Engineer: The binder covers a patch of strands, with neighboring helices and loops, on a ferrous iron transporter FeoA-like domain-containing protein from a Planctomycetota bacterium.

The target is: MSPSEPSLATLALNHRGIVREVVGNGAAADRLRELGLTRGTSVELLRQAPFGGPMIFSLRGYQLCLRPTEAAKVLVGLSTSPQ

The starting 94-residue minibinder is: MDEYIKKFMNDPELRKKWIDRAKKVLKEKGYDTSEVKDEKLAYAPPEGVSEEDIEGEPPKVDVEEDPNNLWVYLYGKKSPEPLVVLVVPKKKLQ

Backbone model:
């Protein structure tokens, strides 16, 4: 498992990722999947608090606030959508 | 989806109560609240949140600043972590 793989924690502000998978099989990973972080979901980073603070994402018609450590568990492919 | 998030999403009176609390705190600090809107609510699901945690208005609100924005953290009755976060532009009340 490569720590350099793109994840929600590595999105740039106002950029989108498409969820590929949530890493892990425990309750925390299951919660992330139940929050809508499932394969194919488009997720946009709207806000990032400074100094490793929380991140606010938009997905599925609502907004979700995650810590970077949680966001790092959600692997993404970059959106190739035309501008 | 966490049960408290579903309750917020399905209960506009609950959302209004929490928004009004955030506005009150921001106004007391001298900030404009015109951007404190229903659509800006972000959910921060800590472990173990119950529906009793969100009954009534949030008992605690913290405000932190970055150069451009105010980060408003809204807490439930029992959780040591915020349940709802709002980010709004940092503007002084006129």
């Amino acid at each position: 498992m490569s720590p350099s793989e793109p994840s929600l924690a590595t999105l740039a502000l106002n950029h989108r990722g498409i969820v590929r998978e949530v890493v892990g099989n425990g309750a925390a990973a299951d919660r992330l999947r139940e929050l809508g972080l499932t394969r194919g979901t488009s997720v946009e980073l709207l806000r990032q608090a400074p100094f490793g603070g929380p991140m606010i994402f938009s997905l599925r018609g609502y907004q979700l606030c995650l810590r970077p450590t949680e966001a790092a568990k959600v692997l993404v492919g970059l959106s190739t959508s035309p501008q | 989806m966490d049960e408290y998030i579903k309750k917020f999403m399905n209960d506009p009176e609950l959302r209004k109560k929490w928004i009004d609390r955030a506005k009150k705190v921001l106004k007391e600090k001298g900030y404009d609240t015109s951007e404190v809107k229903d659509e800006k609510l972000a959910y921060a699901p800590p472990e173990g949140v119950s529906e009793e945690d969100i009954e009534g208005e949030p008992p605690k609100v913290d405000v932190e600043e970055d150069p451009n924005n105010l980060w408003v953290y809204l807490y439930g009755k029992k959780s040591p972590e915020p349940l709802v976060v709002l980010v709004v532009p940092k503007k002084k009340l006129q």

Analyst: That surface mixes nonpolar side chains, including the target's Pro54, Ile56 and Cys65, with charged ones such as Arg31 and Arg67. All structures and binding effects here are computed, not measured.

Engineer: The starting design is our baseline until a mutant beats it. Evaluate the effect of W71Y on affinity. Trp71, on the binder's second strand, lies against target Arg47, Gln48, Ala49, Pro54 and Ile56.

Analyst: Predicted affinity decreases sharply. Tyrosine hydrogen-bonds to the target's Gln48 backbone and keeps Ala49 and Ile56, but loses Arg47 and Pro54. The new bond apparently cannot replace the coverage of tryptophan's larger ring system.

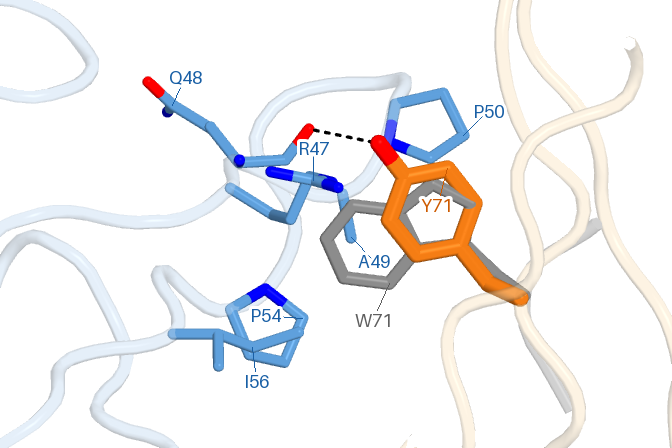
W71Y with target Arg47 through Pro50, Pro54 and Ile56, showing the old side chain gray, the new one orange and target residues blue. Only one of the repeated predictions is pictured each time, with dashes for its possible hydrogen bonds; the text goes by what most predictions agree on, which may be fewer bonds.

Engineer: Does A42V do anything to binding at all? Ala42, in a binder loop, nestles against target Ile56 and Gln63.

Analyst: Yes, it greatly weakens predicted binding. Valine touches target Gln63, Leu64 and Cys65, while backbone hydrogen bonds disappear between binder Tyr43 and target Gln63, and between binder Met1 and target Glu34. The branched side chain probably pushes the loop out of position.

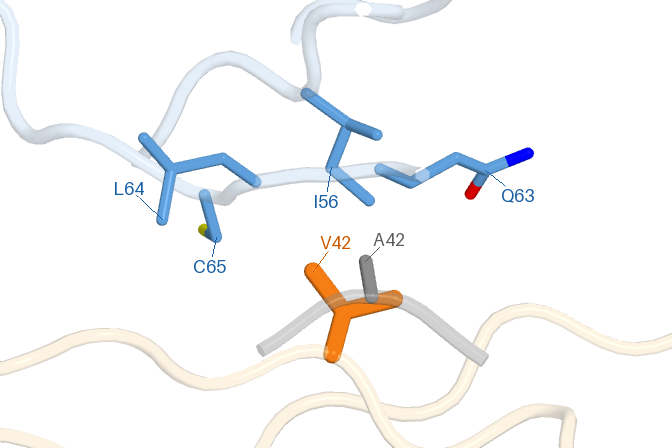
A42V with target Ile56, Gln63, Leu64 and Cys65.

Engineer: Are D2S, E39R and A44M together expected to increase affinity? In the binder's loops, Asp2 forms a salt bridge with target Arg31, Glu39's backbone bonds to target Gln63, and Ala44 touches target Cys65.

Analyst: Yes, an increase is expected, and this mutant becomes the baseline. Serine gives up the bridge and grazes target Leu35, arginine keeps the backbone bond, and methionine stays on Cys65. Binder Pro45 trades target Arg31 and Leu64 for Leu66. Methionine may cover Cys65 more fully, though no edit can be credited alone.

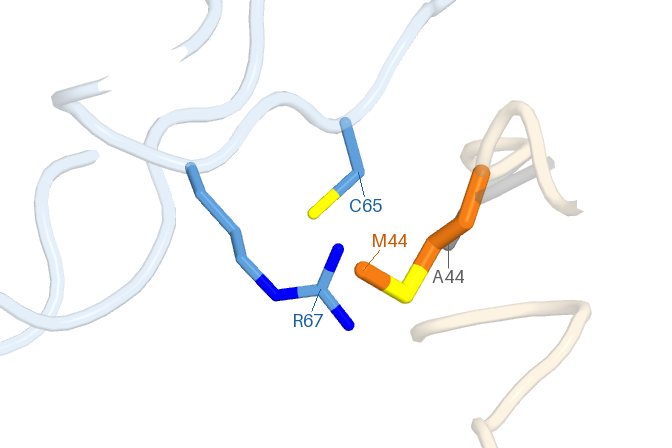
A44M with target Cys65 and Arg67.

Engineer: Evaluate A42M, E47D and V87M. Binder Ala42 meets target Ile56 and Gln63, the binder's loop residue Glu47 pairs with target Arg31, and Val87, on its third strand, touches target Arg47.

Analyst: Computed affinity falls steeply. The binder has no reliable placement, so its contacts cannot be read. Crowding at position 42 would fit the A42V result, but the other edits may contribute.

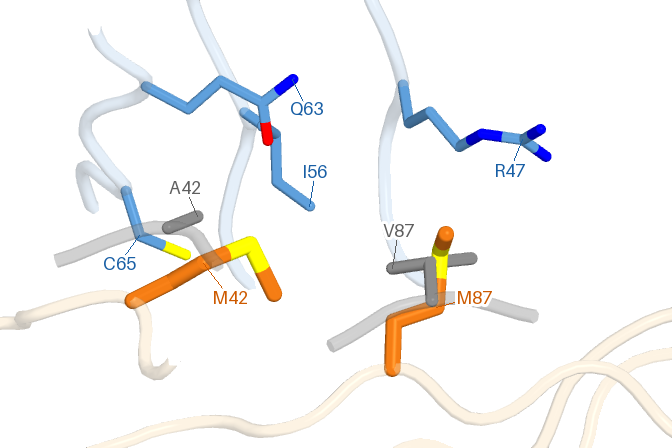
A42M and V87M with target Arg47, Ile56, Gln63 and Cys65.

Engineer: Do the loop edits M44A, P45T and E81F affect binding? Binder Met44 touches target Cys65, binder Pro45 meets target Leu35 and Leu66, and binder Glu81 forms a salt bridge with target Arg67.

Analyst: Yes, they weaken modelled binding. Alanine only brushes Cys65, threonine keeps Leu35 and hydrogen-bonds to target Glu70, and phenylalanine finds no lasting partner. Losing both nonpolar contact and a charge pair plausibly outweighs the new bond.

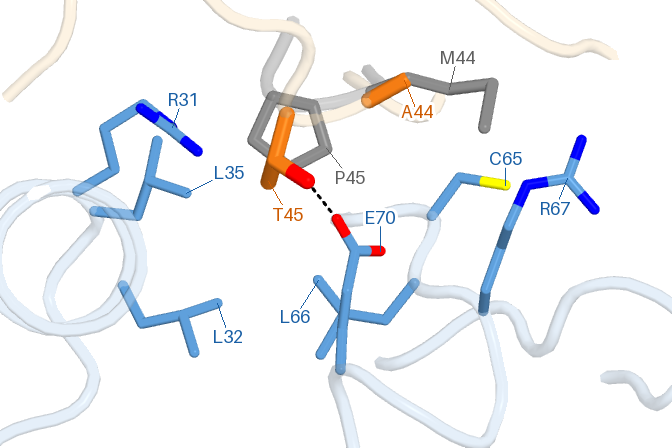
P45T and M44A with target residues including Leu35, Cys65, Leu66 and Glu70.

Engineer: Should I5M, W71Y and V87Y increase affinity? Ile5, in the binder's first helix, touches target Tyr62. Binder Trp71 spans the target patch around Ala49, and binder Val87 meets target Arg47.

Analyst: No, a decrease is expected. Binder Met5 adds target Leu35 and binder Tyr87 adds target Ile56, but binder Tyr71 reaches only target Ala49 and Pro50. Those additions seem insufficient to offset losing tryptophan.

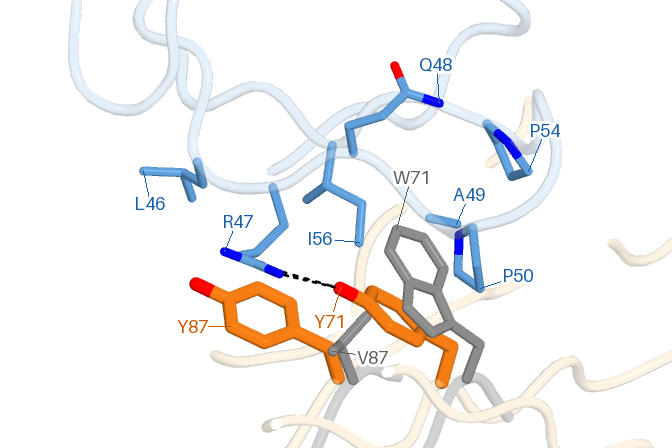
W71Y and V87Y with target Leu46 through Pro50, Pro54 and Ile56.

Engineer: Evaluate R39E, A42G and P80G, all in loops. Binder Arg39 bonds through its backbone to target Gln63, binder Ala42 rests on target Ile56 and Gln63, and binder Pro80 has no consistent target contact.

Analyst: Predicted affinity decreases. Glutamate keeps the backbone bond and position 80 stays unengaged, but binder Gly42 loses Ile56 and scarcely reaches Gln63. The salt bridge to target Arg67 also goes. The glycines may loosen their loops, besides removing alanine's methyl contact.

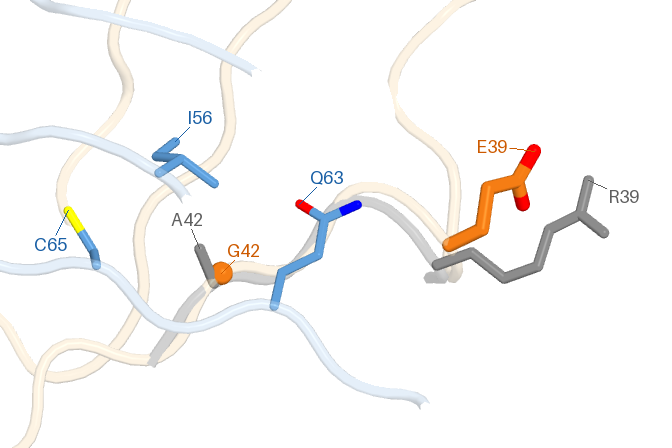
A42G and R39E with target Ile56, Gln63 and Cys65.

Engineer: Does Y43F do anything at all? The binder's loop residue Tyr43 makes backbone-to-backbone hydrogen bonds with target Gln63 and Cys65.

Analyst: Yes, it weakens binding in the prediction. Phenylalanine preserves those bonds and rests against target Tyr62, so the contacts don't explain why removing the hydroxyl hurts.

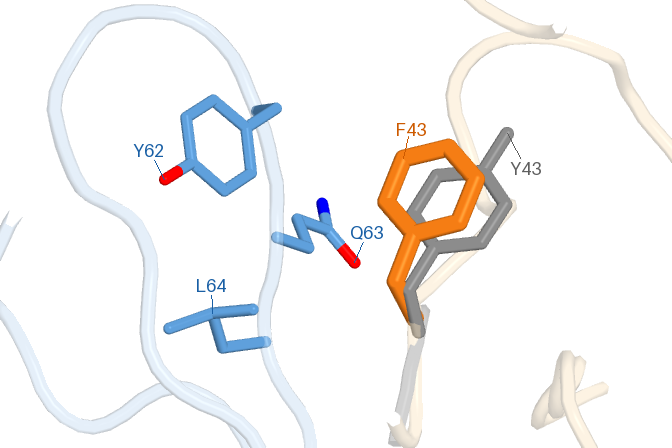
Y43F with target Tyr62, Gln63 and Leu64.

Engineer: Is V85W expected to increase affinity? Val85, on the binder's third strand, touches target Cys65.

Analyst: No, a large decrease is expected. Tryptophan keeps Cys65 and reaches target Pro54, but binder Tyr73 loses Pro54, and binder Arg39 loses its bond to target Gln63. The bulky ring probably displaces its neighbors, so a new contact comes at the expense of existing ones.

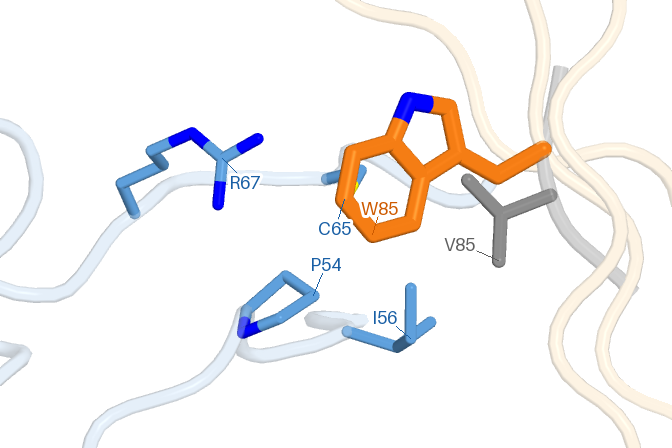
V85W with target Pro54, Ile56, Cys65 and Arg67.

Engineer: Evaluate Y73R. Tyr73, on the binder's second strand, leans on target Pro54.

Analyst: Modelled affinity decreases. Arginine makes no persistent contact with the target. An aromatic ring offers proline a flat surface, which a flexible, charged side chain likely cannot match.

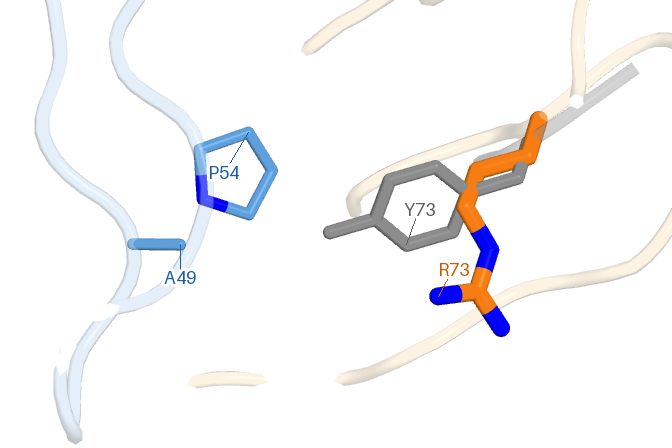
Y73R with target Ala49 and Pro54.

Engineer: Does L41N change binding? Leu41, in a binder loop, only skims target Gln63.

Analyst: Yes, predicted binding weakens. Asparagine skims Gln63 too, but binder Arg39 loses its backbone bond to that residue. Leucine may help hold the loop in shape, though the direct contacts say little.

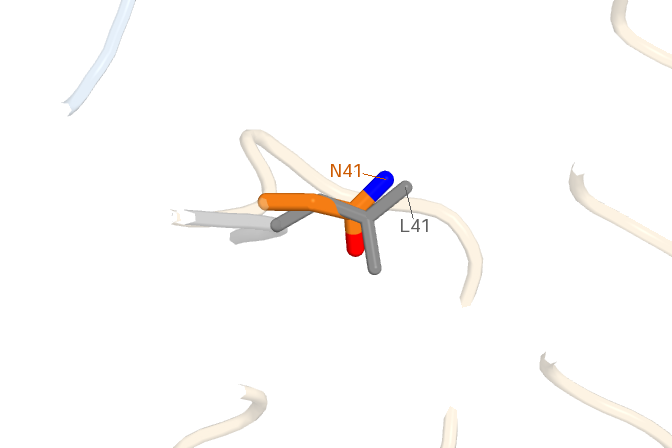
L41N, with no target residue near enough to draw.

Engineer: Are M9K, M44A and L93K expected to raise affinity? Met9, in the binder's first helix, touches target Tyr62, binder Met44 touches target Cys65, and Leu93, in the binder's tail, has no regular target partner.

Analyst: No, lower affinity is expected. Positions 9 and 44 keep their partners and position 93 still has none. Binder Ile5 loses target Tyr62 as binder Tyr43 gains it, and binder Pro45 shifts from target Leu66 to Leu64. Poorer nonpolar coverage is a possible cause, but the edits aren't separated.

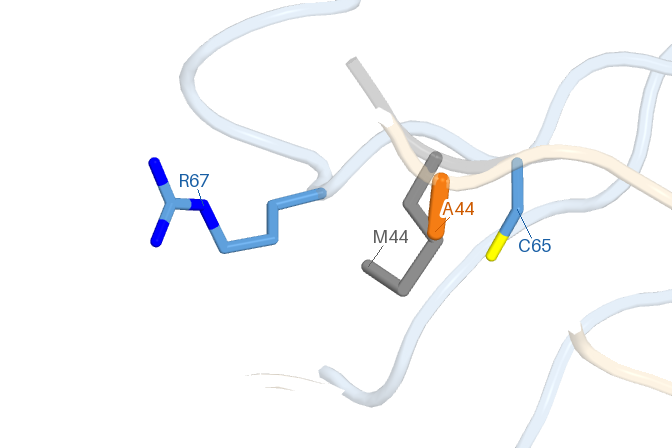
M44A with target Cys65 and Arg67.

Engineer: Evaluate the strand edits W71M, Y73F and V85F. Binder Trp71 covers the target's Ala49 patch, while binder Tyr73 and Val85 meet target Pro54 and Cys65 respectively.

Analyst: Computed affinity drops greatly. Methionine hardly reaches Ala49. Binder Phe73 keeps Pro54, and binder Phe85 touches target Pro54, Ile56 and Cys65. Losing tryptophan and enlarging position 85 are both plausible causes, given the earlier single edits.

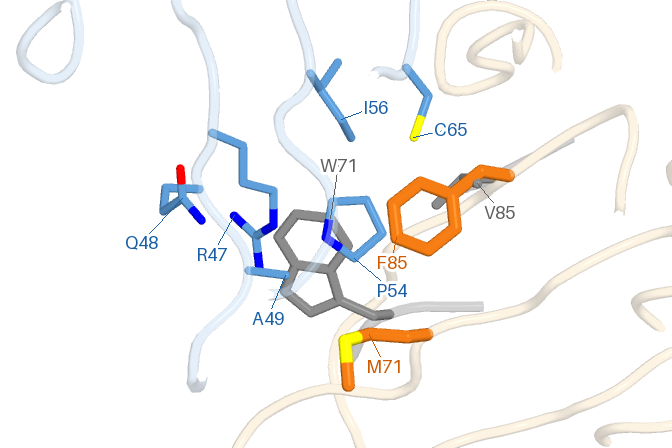
W71M and V85F with target Arg47 through Ala49, Pro54, Ile56 and Cys65.

Engineer: Do P45I, P46M and V85T do anything to binding? In the binder's loop, Pro45 meets target Leu35 and Leu66, and Pro46 grazes target Arg31. Binder Val85 sits against target Cys65.

Analyst: Yes, they severely weaken predicted binding. No dependable arrangement of the complex emerges, leaving no contacts to interpret. Replacing both prolines could alter the loop, and threonine puts a hydroxyl at a nonpolar contact.

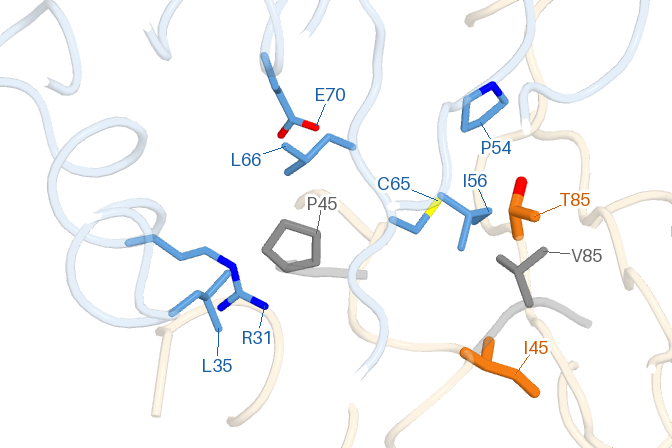
V85T and P45I with target residues including Leu35, Ile56, Cys65 and Leu66.

Engineer: Is P46V expected to increase affinity? Binder Pro46 has just that glancing contact with target Arg31.

Analyst: Yes, an increase is expected, and this mutant becomes the baseline. Valine has no stable target contact, binder Arg39 loses its bond to target Gln63, and binder Pro45 leaves target Leu35. The contacts don't account for the gain. Freeing the backbone from proline's ring might let the loop settle better.

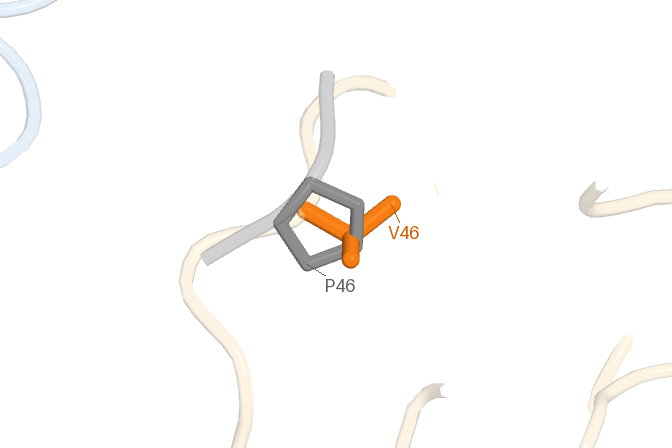
P46V, with no target residue within drawing range.

Engineer: Evaluate M1Q, E47Q and W71L. Met1, at the binder's tip, bonds to the target's Glu34 backbone and touches its Tyr62. Binder Glu47 pairs with target Arg31, and binder Trp71 covers the target's Ala49 patch.

Analyst: Predicted affinity decreases. Binder Gln1 disengages, binder Gln47 touches Arg31 without a salt bridge, and leucine retains only target Ala49 and Pro54. Binder Arg39 regains its backbone bond, but any of these losses could outweigh that.

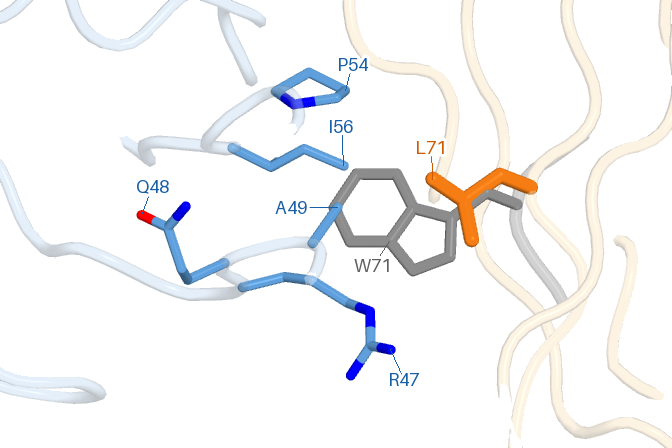
W71L with target Arg47, Gln48, Ala49, Pro54 and Ile56.

Engineer: Does A42V do anything on this baseline? Binder Ala42 still lies against target Ile56 and Gln63.

Analyst: Yes, modelled binding is again much weaker. Valine keeps both and adds target Leu64 and Cys65, yet binder Tyr43 again loses its backbone bond to Gln63. The repeat suggests that extra bulk here holds the two backbones apart.

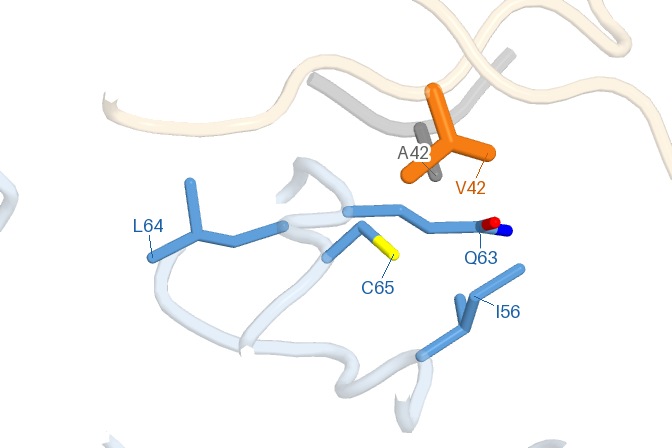
A42V with target Ile56 and Gln63 through Cys65.

Engineer: Is E81R expected to increase affinity? The binder's loop residue Glu81 forms a salt bridge with target Arg67.

Analyst: No, essentially no change is expected, and the baseline stays. The new arginine sits near the like-charged Arg67 but pairs with target Glu70, which may compensate.

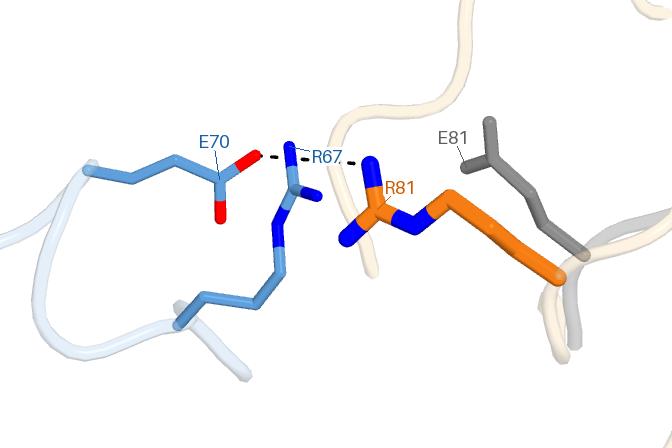
E81R with target Arg67 and Glu70.

Engineer: Which design comes out best, and what does this target want?

Analyst: The best carries D2S, E39R, A44M and P46V. It is predicted to bind better than the start, with a confidently modelled interface.

Its sequence is: MSEYIKKFMNDPELRKKWIDRAKKVLKEKGYDTSEVKDRKLAYMPVEGVSEEDIEGEPPKVDVEEDPNNLWVYLYGKKSPEPLVVLVVPKKKLQ

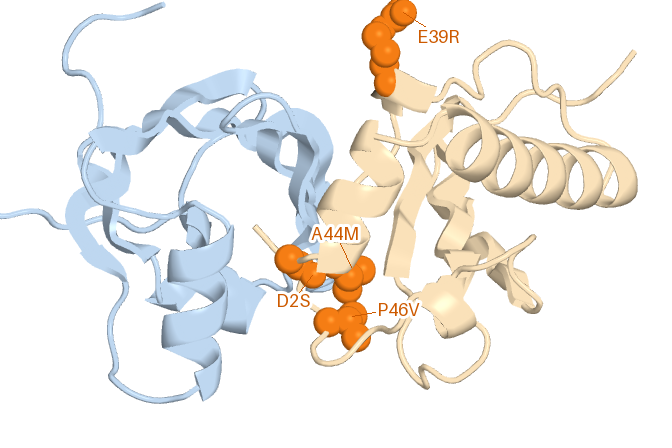
The final complex, with the target pale blue, the binder pale orange and side chains that differ from the start as orange spheres.

Analyst: On the binder's strands, the predictions favor tryptophan at 71, spanning target Arg47, Gln48, Ala49, Pro54 and Ile56. Every mutant replacing it fares worse. They also favor an aromatic ring at 73 against target Pro54, and compact valine at 85 against target Cys65.

In the binder's loop, they favor alanine at 42 and tyrosine at 43, whose backbone pairs with target Gln63 and Cys65. Leucine at 41 and valine at 46 are preferred despite little direct contact.

Evidence for the rest comes mostly from combined edits. It favors keeping binder Met44 and Pro45 against target Cys65 and Leu66, binder Met1, Ile5 and Met9 around target Tyr62, and binder Glu47 opposite target Arg31. Binder position 81 accepts glutamate or arginine, each finding an oppositely charged partner.

Above all, the predictions argue against shrinking position 71 or enlarging 42 or 85, even when the larger side chain touches more of the target.